Researcher: The target is a FeS cluster biogenesis domain-containing protein: MVKMTIEADALNLLEKRGYSKFPLLLIVDGGGGDYSIEGGSCSLGADYSIIALDTRQTDSRYPIEIQTNTDLKIYTSDYDLAFLGDNLVLYIKDTTLHLRNDGGLLTGNVKLAKASDIAEAAKRGQLYDKNC

The starting nanobody is: QVQLVESGGGLVQAGGSLRLSCTASGRSISTYAMAWFRQAPGKERDRVSAIAPDGSLTWYHDSVKGRFTISRDNAKNTVYLQMNSLKPEDTAVYYCAAIAKYVTDPGDTSIYWGQGTQVTVSS

Modeller: All structures and binding outcomes here are computed predictions, with no affinity measurements behind them.

Researcher: Numbering sequentially along each chain, what happens on mutating the binder's alanine 50 to aspartate, in CDR2?

Modeller: That is predicted to destabilize the complex severely, so alanine stays. Ala50 rests against the target's Ala82 and Phe83. The variant has no reliable bound arrangement to inspect, but burying a charge against this nonpolar patch is probably costly.

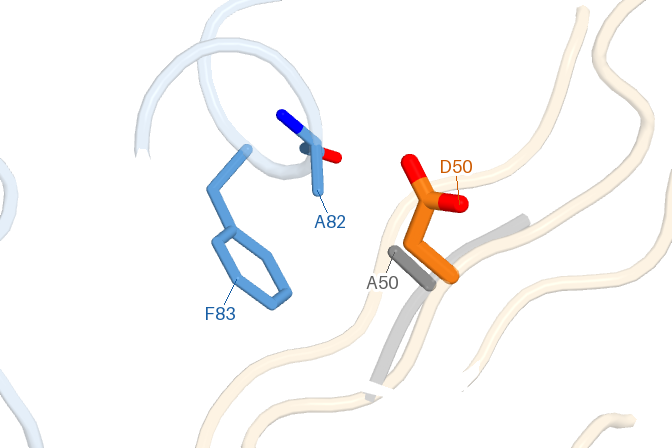
Alanine 50 to aspartate, with the old side chain gray, the new one orange, and target Ala82 and Phe83 blue. The close-ups each come from a single predicted structure, whose polar contacts are dashed; the description keeps to bonds found in a majority of the models.

Researcher: What about serine 56 to arginine, in the same loop?

Modeller: Predicted binding is essentially unchanged, and serine is kept. Ser56 only grazes the target's Gly45 and Ala46. Arginine reaches target Ser43 with a hydrogen bond, but the binder's Lys101 loses its salt bridge to target Asp80, so the changes may offset each other.

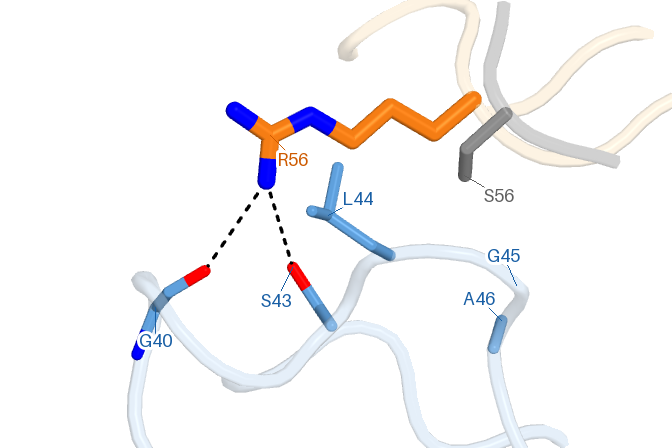
Serine 56 to arginine, near target Ser43, Gly45 and Ala46.

Researcher: And tryptophan 59 to phenylalanine, also in CDR2?

Modeller: This is predicted to improve binding, and the variant becomes the best design so far. Either ring lies against the target's Phe83 and Gly85, but the neighbours change. Binder Leu57 gains contact with target Val28 and Tyr48, while the framework's Arg47 meets target Ala82 and gives up a hydrogen bond to the Gly85 backbone. The smaller ring may let the surrounding residues settle closer.

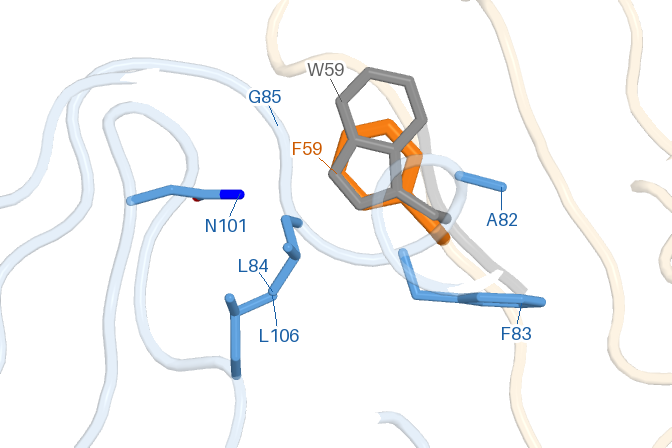
Tryptophan 59 to phenylalanine, beside target Ala82, Phe83, Leu84 and Gly85.

Researcher: With Phe59 in place, how does leucine 57 to glutamate fare?

Modeller: It is predicted to impair binding and is dropped. In CDR2, Leu57 nestles among the target's Val28, Ala46, Tyr48 and Phe83. Glutamate keeps only Ala46, hydrogen bonding to its backbone, while binder Ser56 loses its own bond there. A polar contact seems poor compensation for the lost hydrophobic packing.

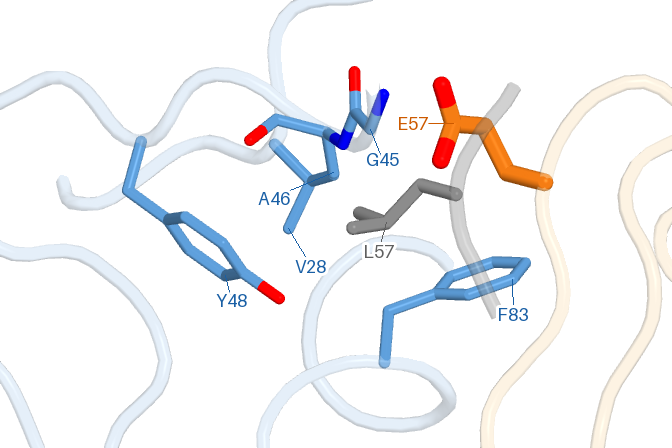
Leucine 57 to glutamate, among target Val28, Ala46, Tyr48 and Phe83.

Researcher: What does leucine 57 to glycine do?

Modeller: The mutation is predicted to be highly damaging, so leucine remains. Without a side chain, the position merely brushes target Phe83. The binder's Ser56 and Lys65 also lose hydrogen bonds to the target backbone at Ala46 and Gly103, respectively. An unfilled space and a more flexible loop could both contribute.

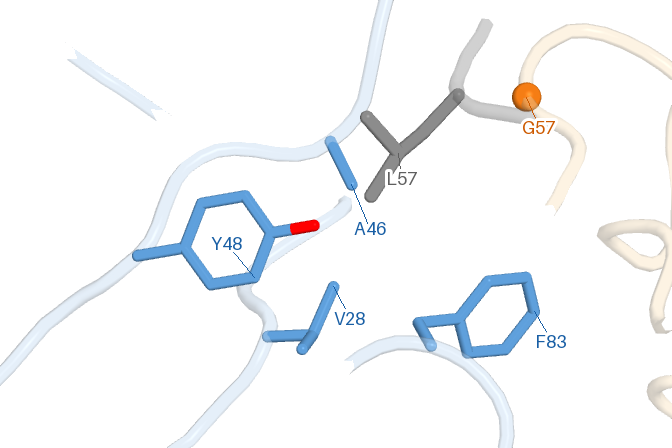
Leucine 57 to glycine, with target Val28, Ala46, Tyr48 and Phe83.

Researcher: And leucine 57 to methionine?

Modeller: Methionine is predicted to be tolerated, with no clear gain, so the best design so far keeps leucine. It preserves leucine's contacts and adds target Asp47. Binder Arg47 regains its hydrogen bond to the target's Gly85 backbone, while Ser56 loses its bond to Ala46. A hydrophobic chain of similar size apparently does the same job.

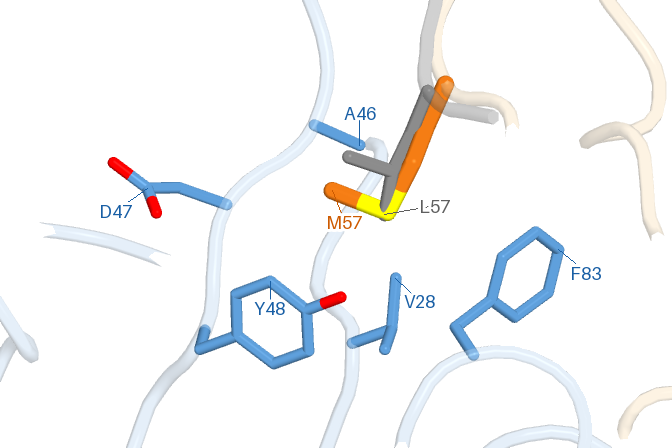
Leucine 57 to methionine, among target Val28, Ala46, Asp47, Tyr48 and Phe83.

Researcher: How about leucine 57 to aspartate?

Modeller: Aspartate is predicted to destabilize the complex and is not adopted. It touches only target Ala46, leaving Val28, Tyr48 and Phe83, and binder Ser56 loses its hold on target Gly45 and Ala46. A short, charged side chain seems ill suited to covering this largely nonpolar surface.

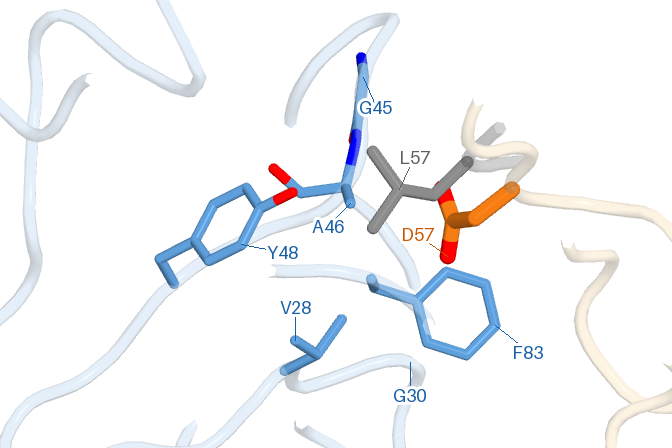
Leucine 57 to aspartate, near target Val28, Ala46, Tyr48 and Phe83.

Researcher: In CDR3, what comes of serine 110 to tyrosine?

Modeller: It is predicted to be advantageous, and Tyr110 joins Phe59 in the best design so far. Serine hydrogen bonds to the target's Asp78, whereas tyrosine gives up that bond and only skims target Arg61. These contacts do not explain the gain.

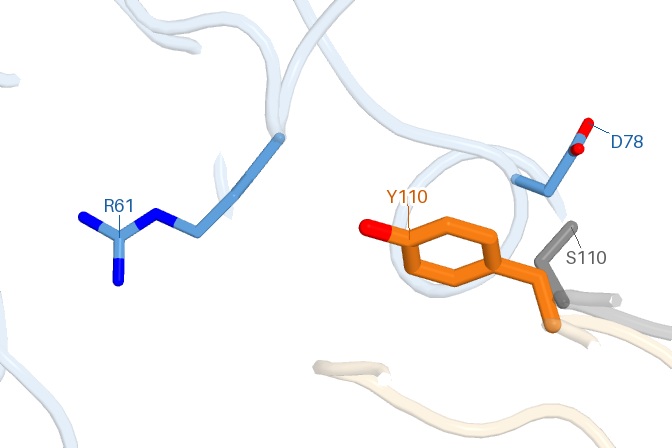
Serine 110 to tyrosine, beside target Arg61 and Asp78.

Researcher: On that background, what about leucine 57 to lysine?

Modeller: Lysine is predicted to impair binding, so Leu57 stays. Its long chain keeps leucine's target partners and adds a hydrogen bond to the Ala46 backbone. Binder Arg47 also gains a salt bridge to target Asp86, though Ser56 loses its contacts with Gly45 and Ala46. The cost of drawing a charge out of water into nonpolar surroundings may outweigh the new bonds.

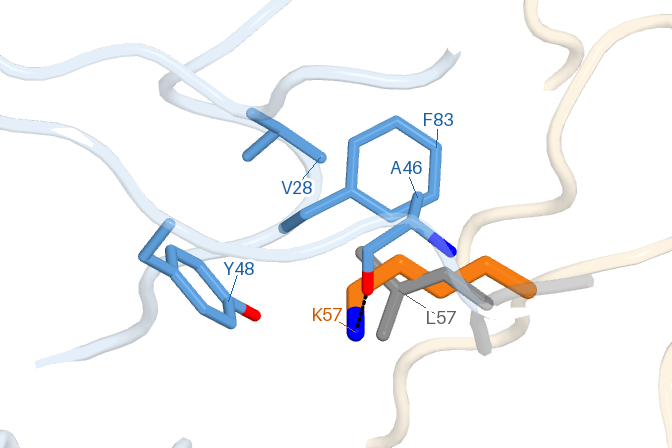
Leucine 57 to lysine, among target Val28, Ala46, Tyr48 and Phe83.

Researcher: What is the effect of tyrosine 102 to leucine, in CDR3?

Modeller: This mutation is predicted to be damaging and is left out. Tyr102 lies against the target's Gly33 and Arg61 and hydrogen bonds to its Tyr62. Leucine, lacking both ring and hydroxyl, scarcely reaches Arg61, and the salt bridge from binder Lys101 to target Asp80 also goes. The site appears to suit tyrosine's length and polar tip.

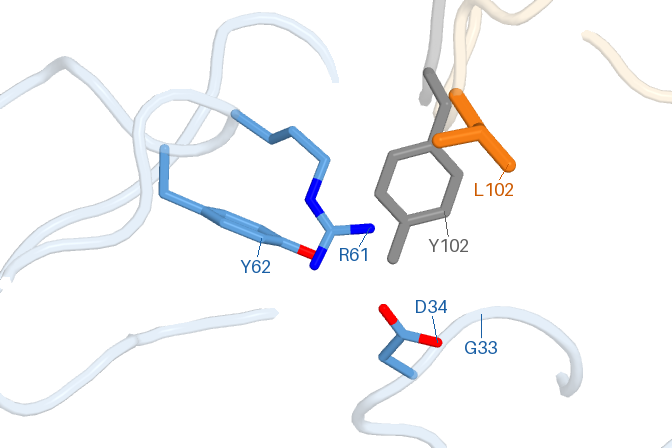
Tyrosine 102 to leucine, with target Gly33, Asp34, Arg61 and Tyr62.

Researcher: And leucine 57 to glycine, now that Tyr110 is present?

Modeller: Again it is predicted to destabilize the complex greatly, and leucine is retained. Only a faint contact with target Phe83 survives at this position. Binder Ala52 also trades target Phe83 for Leu44, suggesting that leucine helps position the rest of CDR2.

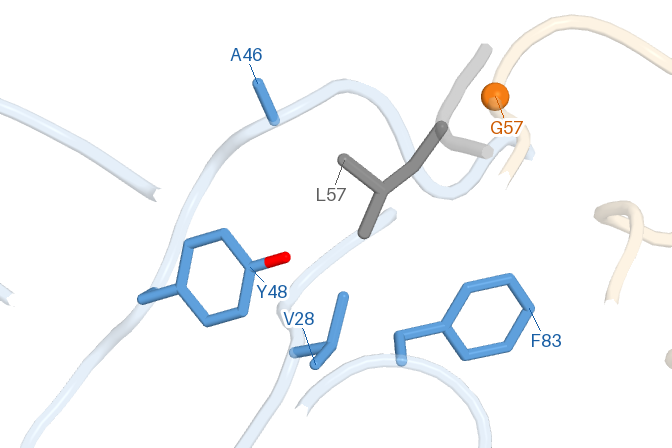
Leucine 57 to glycine, beside target Val28, Ala46, Tyr48 and Phe83.

Researcher: What happens with alanine 50 to phenylalanine?

Modeller: It is predicted to impair binding severely, so Ala50 remains. As with aspartate, no dependable model of the complex emerges. Since a charged and a hydrophobic replacement both fare badly, the space against the target's Ala82 and Phe83 may simply be too tight for larger side chains.

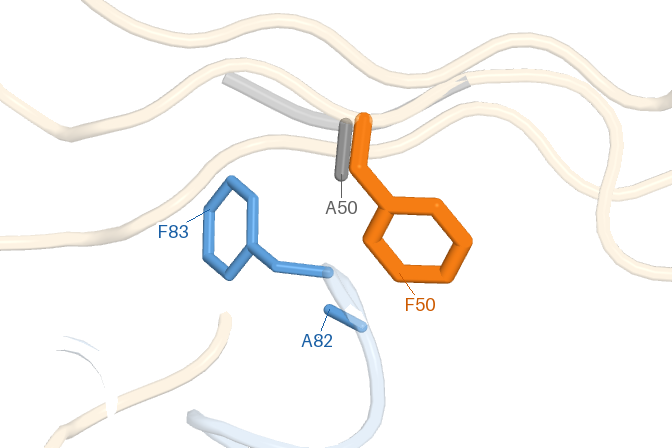
Alanine 50 to phenylalanine, next to target Ala82 and Phe83.

Researcher: How does phenylalanine 59 to tryptophan turn out?

Modeller: Restoring tryptophan is predicted to be very damaging, and Phe59 is kept. In the best design so far, phenylalanine spans the target's Ala82, Phe83, Leu84 and Gly85. Tryptophan meets only Phe83 and Gly85, and binder Arg47 loses Ala82. A new hydrogen bond from binder Tyr102 to the target's Asp34 backbone evidently does not compensate. Both directions of this swap suggest that the smaller ring fits better.

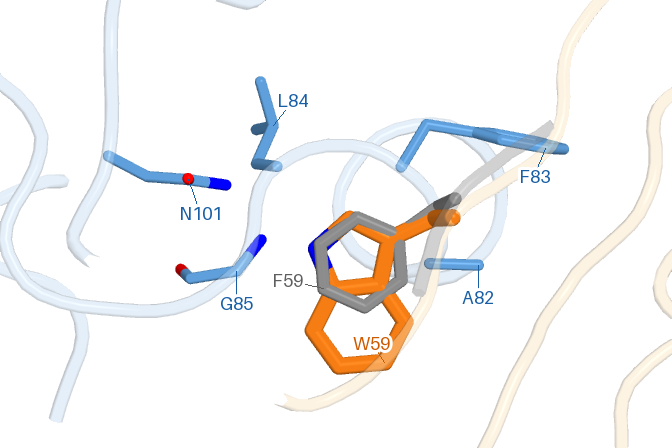
Phenylalanine 59 to tryptophan, alongside target Ala82, Phe83, Leu84 and Gly85.

Researcher: What about alanine 52 to glycine, in CDR2?

Modeller: Glycine is predicted to destabilize the complex and is not carried forward. Alanine's methyl group leans on target Phe83, and without it that contact nearly vanishes. Binder Leu57 also loses target Tyr48, and Ser56 loses Gly45 and Ala46. Despite contacts gained by the framework, the loop probably sits less snugly.

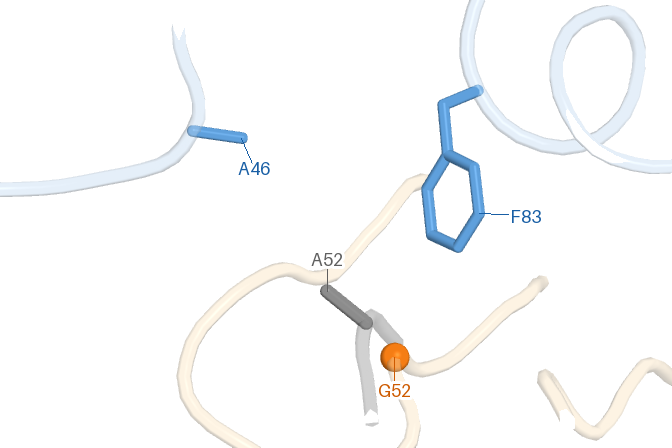
Alanine 52 to glycine, near target Ala46 and Phe83.

Researcher: And alanine 52 to leucine?

Modeller: Leucine is predicted to improve binding, making this the best design so far. It keeps target Phe83 and extends to Val28 and Tyr79. Elsewhere, binder Phe59 reaches target Leu106, Asp62 meets Gly103, and Tyr102 bonds to the Asp34 backbone. Binder Pro53 loses Tyr79 and Ser56 loses Gly45 and Ala46, but filling the hydrophobic space plausibly matters more.

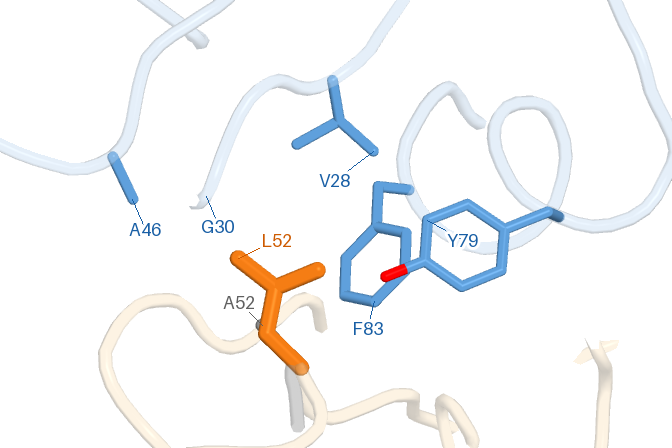
Alanine 52 to leucine, among target Val28, Tyr79 and Phe83.

Researcher: Which design is best overall?

Modeller: The one combining alanine 52 to leucine, tryptophan 59 to phenylalanine and serine 110 to tyrosine. It is predicted to bind far better than the starting nanobody, with a confidently modelled interface.

Its sequence is: QVQLVESGGGLVQAGGSLRLSCTASGRSISTYAMAWFRQAPGKERDRVSAILPDGSLTFYHDSVKGRFTISRDNAKNTVYLQMNSLKPEDTAVYYCAAIAKYVTDPGDTYIYWGQGTQVTVSS

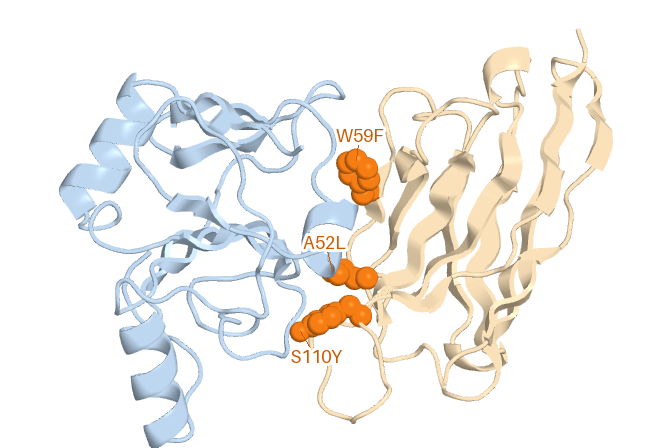
The final complex, with the target pale blue, the binder pale orange, and side chains that differ from the start as orange spheres.

Researcher: So what does this target want from a binder?

Modeller: The predictions favor closely fitted hydrophobic side chains in CDR2 around the target's Phe83. That means a small alanine at binder position 50, leucine at 52 reaching toward target Val28 and Tyr79, leucine or methionine at 57, and phenylalanine at 59 along the target's Ala82 to Gly85. In CDR3 they favor tyrosine at 102, hydrogen bonded to target Tyr62, and tyrosine at 110, for reasons that remain unclear. They argue against charge or bulk at 50, charge of either sign at 57, glycine at 52 or 57, tryptophan at 59, and leucine at 102.